The target is dephospho-CoA kinase, the enzyme that completes coenzyme A synthesis. Its site combines a loop and the helix ends flanking it with a helical stretch further along the chain.

Target sequence: MIVIGLTGGIGSGKTTVGAMLKELGAAFIDADKVGHRLLREDHDLKWAIVAAFGEGILDADDAIDRRKLARIVFCDTAALETLNAITHPAISQAVSEEVAEFRSQGYKVAVVEAALLIEAGWMRQTDVIWLTAAPPEVVLDRLVNKMGYTEAEARARIACQTSNEVRRRYASAVIDTDLPMADLRHRVEELWRALKS

Starting minibinder, 77 residues: SVSPEEKIKRFDELVEKYKKTKYKNVKEFLKLTSRPAAKYRKTGNEEHLKNFLIIFRVFQKYLEELRRSGKEEEAAQ

Co-folded model of the target and the binder:
């Protein structure tokens, strides 16, 4: 089974490409959703996060408030590294179990979609890395006009994330998502066919 | 090149200049930039200074765009 690491910055079109890969028959793992599930279900993980960030990140039901946590780590390298050190071992284990399950079911291709795939060091757990990218002005437009960010938030998020220059160093393929949908689909299908040869 | 301490001082001047602003994006940049500045002042941790410099550069670029569009004085009201 071939494991594709699908990654890209905020607003880069990662989810659109992921949907196309699912339509082509790939098994699909959303590592960000795995992380969200673990924050709800893993009590040891929850208390480790609370120990690091304080009880102020809890909501009225004593569950982790993901919005509060996201605000704390936003453009804060030290806080993000602390959170990743606590969460990535558990996420990595859960993703590896899902990959093993799909392999046992006879899938030929699996996709691990992760925003922080490179930062998490997951490159060794994938066979190829595909990077979604778009010009910064296109990303800004998507964040503001399609995803409801203010311009200030969108600009700050783009500036604080890992650059595409850094991400390209790890990529086996780069998928430009600033294309008409039919052309984007054709590009994804070309890369898919190349995997089978 | 302007030192990090001078950049923080320039940011404090912008906070005063725009404290009554009605422009949503200027208000948000002031808030987003103030957070790492305050963390740096409290802790002395150089990573907070680094984070401040990233956001401050973005804010300065946004203000230059406002100036070019003739909206800087209106935003400072």
């Amino acid at each position: 089974m071939i494991v594709i690491g699908l990654t890209g910055g905020i607003g880069s079109g990662k989810t659109t490409v992921g949907a196309m890969l699912k339509e082509l028959g790939a098994a699909f793992i959303d590592a960000d959703k795995v992380g969200h599930r673990l924050l709800r279900e893993d009590h040891d993980l929850k208390w480790a996060i609370v120990a690091a960030f304080g009880e102020g990140i809890l909501d009225a039901d004593d569950a982790i408030d993901r919005r509060k946590l996201a605000r704390i780590v936003f453009c804060d390298t030290a806080a993000l590294e602390t959170l990743n050190a606590i969460t990535h071992p558990a996420i990595s284990q859960a993703v590896s179990e899902e990959v093993a399950e799909f392999r046992s079911q006879g899938y030929k291709v699996a996709v691990v979609e992760a925003a922080l795939l490179i930062e998490a060091g997951w490159m060794r757990q994938t066979d190829v890395i595909w990077l979604t990218a778009a010009p910064p002005e296109v990303v800004l437009d998507r964040l503001v006009n399609k995803m409801g960010y203010t311009e200030a938030e969108a600009r700050a998020r783009i500036a604080c994330q890992t650059s595409n220059e850094v991400r390209r160093r790890y990529a086996s393929a780069v998928i430009d998502t600033d294309l008409p949908m039919a052309d984007l689909r054709h590009r994804v299908e070309e890369l898919w066919r190349a995997l089978k040869s | 090149s302007v030192s990090p301490e001078e950049k923080i001082k320039r940011f404090d001047e912008l906070v005063e200049k725009y404290k009554k602003t009605k422009y949503k994006n200027v208000k948000e940049f002031l808030k987003l930039t103030s957070r790492p500045a305050a963390k740096y002042r409290k802790t002395g941790n150089e990573e907070h200074l680094k984070n401040f410099l990233i956001i401050f550069r973005v804010f300065q670029k946004y203000l230059e765009e406002l100036r070019r569009s003739g909206k800087e004085e209106e935003a400072a009201q």

Binder helices 2 and 3 face target residues R71 to T77 and T150 to C160. All structures and binding outcomes here are computed predictions, not measurements. Each variant makes swaps in the best binder so far, the template, and is compared with it.

Problem: What follows from K to N at position 39 in helix 2 and N to A at position 51 in helix 3?

Solution: The pair is predicted to be harmful. In the template, K39 forms a salt bridge with target D76, and N51 hydrogen-bonds to the backbone of target C75. The variant cannot be placed reliably, perhaps because both polar links to this loop are removed.

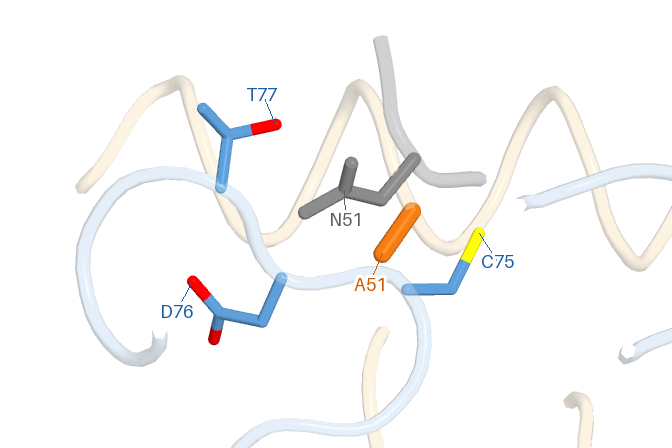
N to A at position 51 near target C75, D76 and T77, with the old side chain gray, the new orange and target residues blue. In every panel, a dashed line is a polar contact in that particular model; only those that persist from model to model count as bonds in the text.

Problem: How does helix 2 take N to S at position 25 and F to V at position 29?

Solution: These swaps are predicted to weaken binding. N25 hydrogen-bonds to the backbone of target E151 and A152, while F29 rests against target A152 and R155. Shorter side chains may not reach, though the variant's position is uncertain.

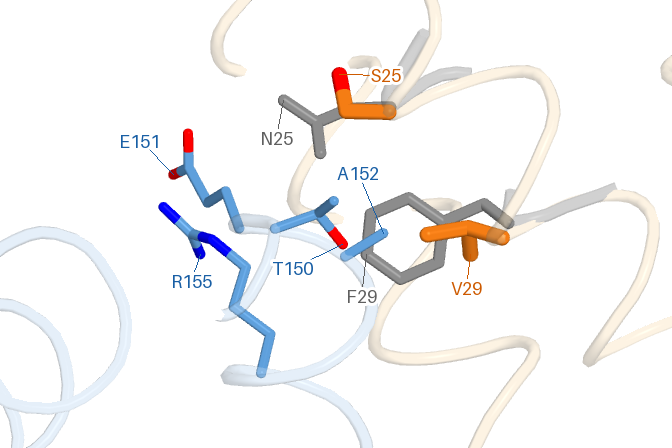
N to S at position 25 and F to V at position 29, overlaid on the template's pose by target E151, A152 and R155.

Problem: What about N to A at position 25 with N to W at position 51?

Solution: The result is computed to be unfavorable. Both amides that bond to the target backbone are gone, which may explain why no dependable binding arrangement emerges.

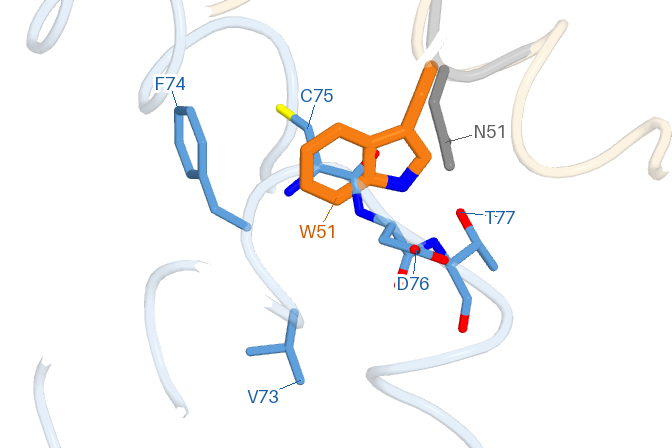
N to W at position 51, overlaid on the template's pose by target V73 to T77.

Problem: What comes of L to R at position 32 in helix 2 and N to Y at position 51?

Solution: This variant is predicted to be damaging, and its placement is unclear. L32 lies against target F74 and A152, a nonpolar patch that may suit a charge poorly. The tyrosine's share cannot be separated out.

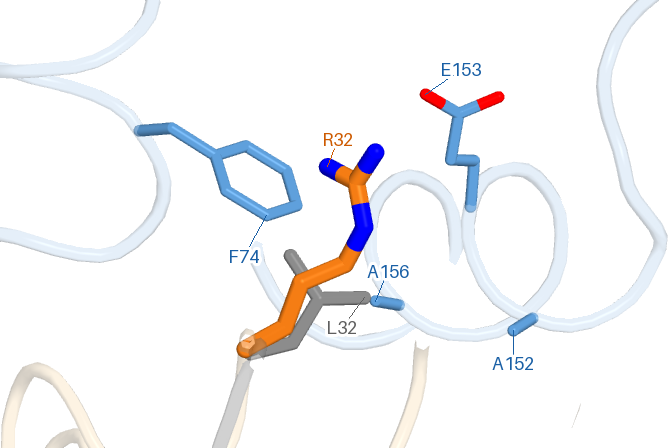
L to R at position 32, overlaid on the template's pose by target F74, A152, E153 and A156.

Problem: How does helix 3 fare with E to Y at position 47 and Y to I at position 62?

Solution: Together they are predicted to weaken binding. E47 only grazes target T77, whereas Y62 lies against target E151 and R155. Losing that ring is a plausible cause, but there is no trustworthy complex to check.

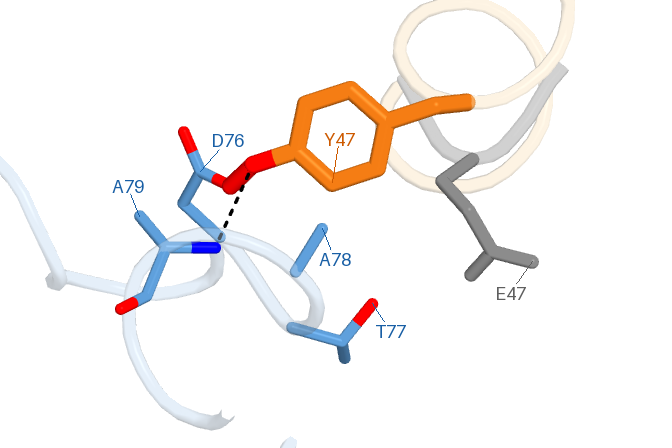
E to Y at position 47 near target D76 to A79.

Problem: What happens with N to V at position 25 and, in helix 3, E to W at position 65?

Solution: The swaps are computed to be unfavorable. Valine cannot make N25's side-chain hydrogen bonds, and tryptophan cannot keep E65's salt bridge with target R155, although it removes a like charge near target E151. The new contacts are unresolved.

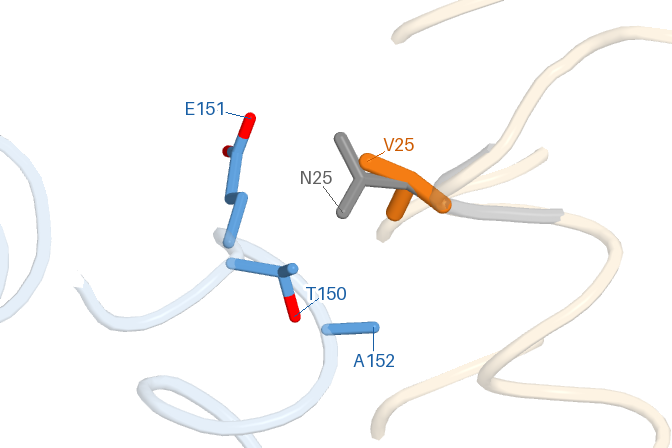
N to V at position 25, overlaid on the template's pose by target T150, E151 and A152.

Problem: What is the effect of Y to D at position 23 in a loop and A to L at position 37 in helix 2?

Solution: The pair is predicted to be highly advantageous, and this variant becomes the template. Neither position touches the target consistently, before or after. Binder E28 gives up its hydrogen bond and packing with target T150 and settles against target A152. These contacts do not explain so large a gain.

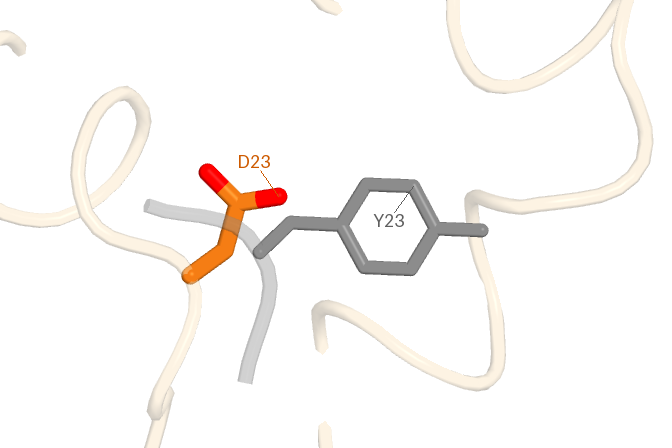
Y to D at position 23, with no target residue near enough to draw.

Problem: How do N to D at position 51 and V to L at position 58, both in helix 3, fare?

Solution: They are predicted to be very harmful, leaving no reliable fit. Aspartate lacks N51's hydrogen-bond donor and may repel target D76. V58 sits against target R155, where leucine could be crowded.

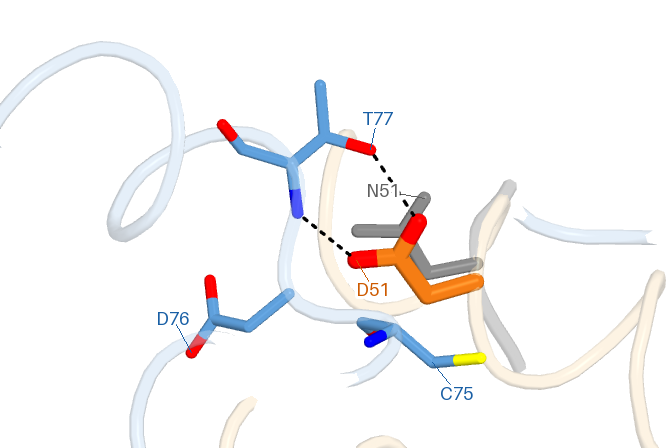
N to D at position 51 near target C75, D76 and T77.

Problem: What results from N to E at position 25 and K to F at position 39?

Solution: This combination is predicted to weaken binding greatly. Glutamate cannot donate hydrogen bonds to the target backbone, and phenylalanine cannot form the salt bridge with target D76. With the variant's placement in doubt, either loss could be responsible.

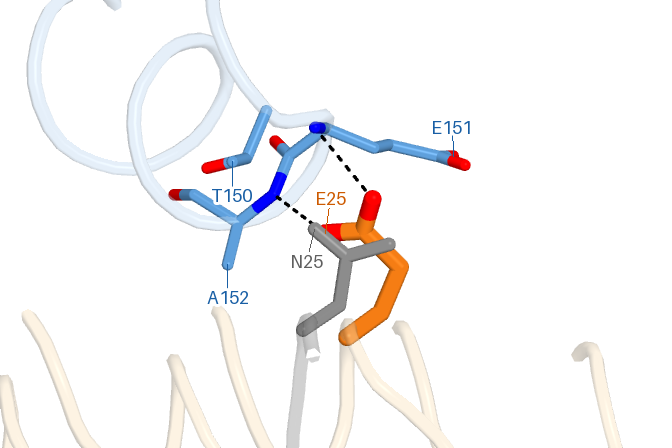
N to E at position 25 near target T150, E151 and A152.

Problem: What about E to V at position 47 with N to Y at position 51?

Solution: The pair is predicted to be tolerated, with no clear gain, so the template stays. E47's hydrogen bond to target T77, present in this template, gives way to a light touch. Y51 loses the backbone bond but spreads over target C75, D76, T77 and C160, while binder I54 leaves C160. Broader packing may offset the lost bonds.

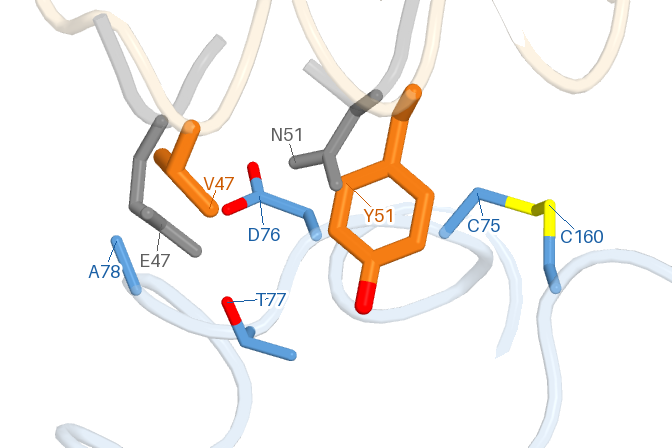
N to Y at position 51 and E to V at position 47 near target C75 to A78 and C160.

Problem: How does helix 2 respond to E to S at position 28 and F to R at position 29?

Solution: The outcome is computed to be strongly unfavorable, with no settled complex. Both original residues touch target A152. F29 also meets target R155, which would plausibly repel an incoming arginine.

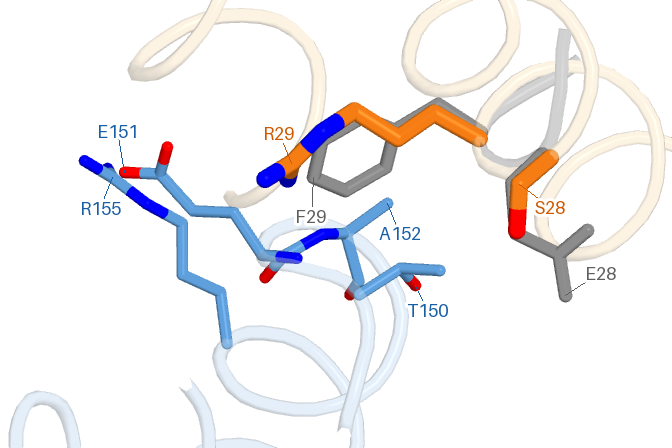
F to R at position 29 and E to S at position 28, overlaid on the template's pose by target T150, E151, A152 and R155.

Problem: How does helix 3 respond to E to K at position 46 and K to E at position 61?

Solution: These swaps are predicted to be very helpful, and both enter the template. Neither position has a lasting target contact in either form, so the interface offers no explanation. Charge interactions within the binder are one possibility.

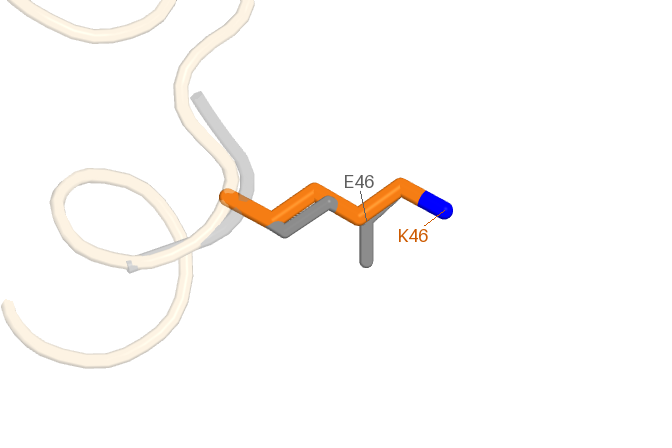
E to K at position 46, with no target residue near enough to draw.

Problem: What follows from N to E at position 25 and L to K at position 32?

Solution: The variant is predicted to be severely damaging. Charges replace both the amide bonded to the target backbone and the leucine against target F74. Either could be a mismatch, though the new contacts cannot be established.

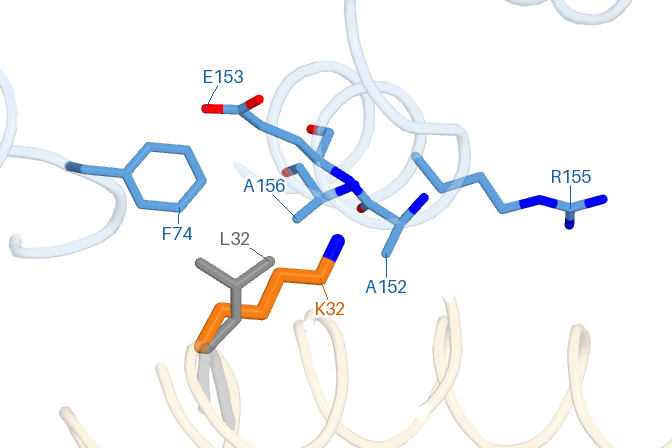
L to K at position 32, overlaid on the template's pose by target F74, A152, E153, R155 and A156.

Problem: What comes of R to Y at position 57 and Y to K at position 62 in helix 3?

Solution: They are predicted to weaken binding sharply, and no convincing arrangement appears. R57 merely brushes target A159. Y62 covers target E151 and R155, so the loss of its flat ring is again the likelier cause.

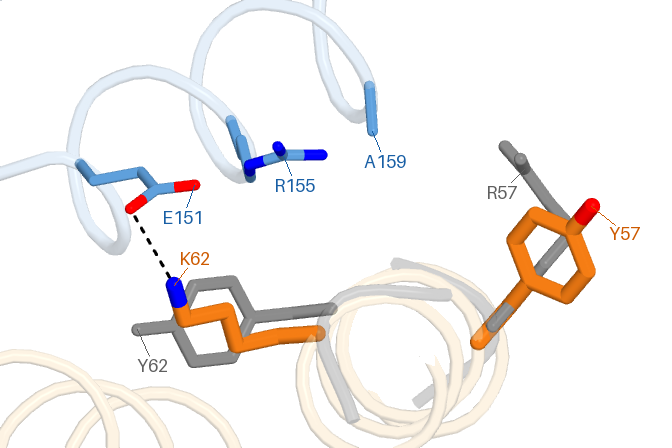
Y to K at position 62 and R to Y at position 57 near target E151, R155 and A159.

Problem: What happens with I to A at position 54 and F to Y at position 56 in helix 3?

Solution: The change is predicted to be harmless but about even, and is not carried forward. A54 keeps little of I54's contact with target A159, and position 56 still has no steady partner. Binder Y62 leaves target R155, but I55 gains target A156 and V58 gains target A159, which may compensate.

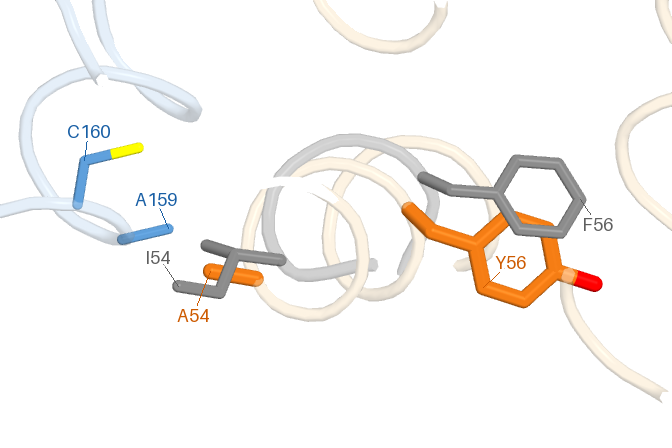
I to A at position 54 and F to Y at position 56 near target A159 and C160.

Problem: What is the effect of N to Y at position 51 with I to F at position 55 in helix 3?

Solution: This pair is computed to be highly unfavorable. Y51 trades the backbone bond with target C75 for a bond to target T77, and F55 adds target F74 and A156 to I55's partners, C75 and C160. Yet binder L32 loses target F74, and Y62 loses target R155. Since Y51 is tolerated in another pairing, the bulkier F55, alone or beside Y51, may be displacing its neighbors.

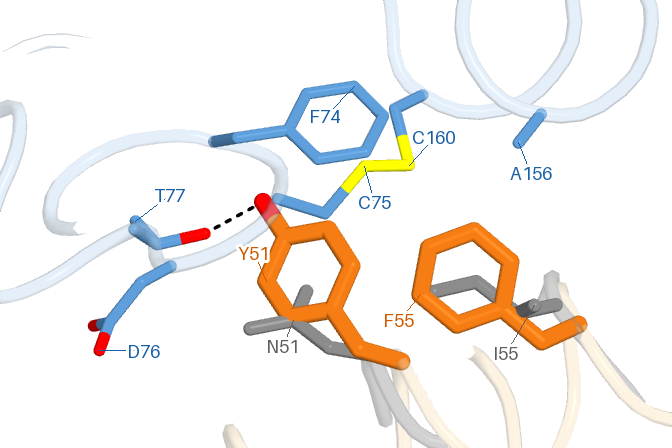
N to Y at position 51 and I to F at position 55 near target F74 to T77, A156 and C160.

The best design overall carries Y to D at position 23, A to L at position 37, E to K at position 46 and K to E at position 61. Together these are predicted to strengthen binding greatly over the start.

Final sequence: SVSPEEKIKRFDELVEKYKKTKDKNVKEFLKLTSRPLAKYRKTGNKEHLKNFLIIFRVFQEYLEELRRSGKEEEAAQ

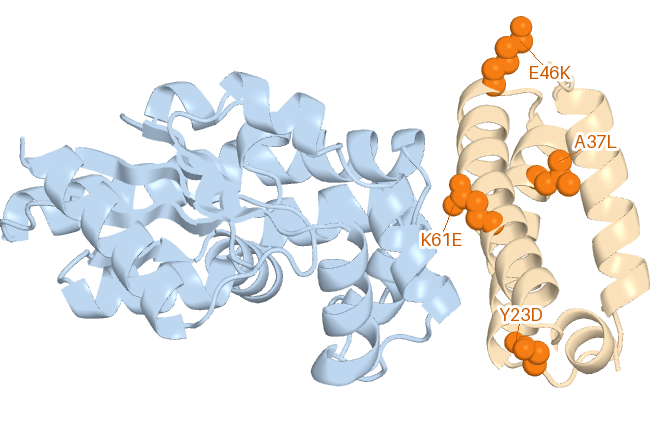
The whole final complex, with the target pale blue, the binder pale orange and side chains that differ from the start as orange spheres.

Against the target's E151 to C160 helix, the predictions favor a binder with an amide at N25 for backbone bonds, aromatic rings at F29 and Y62, and an acid at E65 to pair with target R155. Along the target's loop they favor a positive K39 opposite target D76 and hydrogen bonds from E47 and N51, although valine and tyrosine together can stand in for those two. Aliphatic L32, I55 and V58 supply the packing, while I54 appears more forgiving.

Because all swaps come in pairs, these single-position preferences are inferences. The predictions argue against replacing N25, adding positive charge at 29, 32 or 62, or placing rings at both 51 and 55. They most favor keeping the contact residues while changing positions that make no steady contact with the target.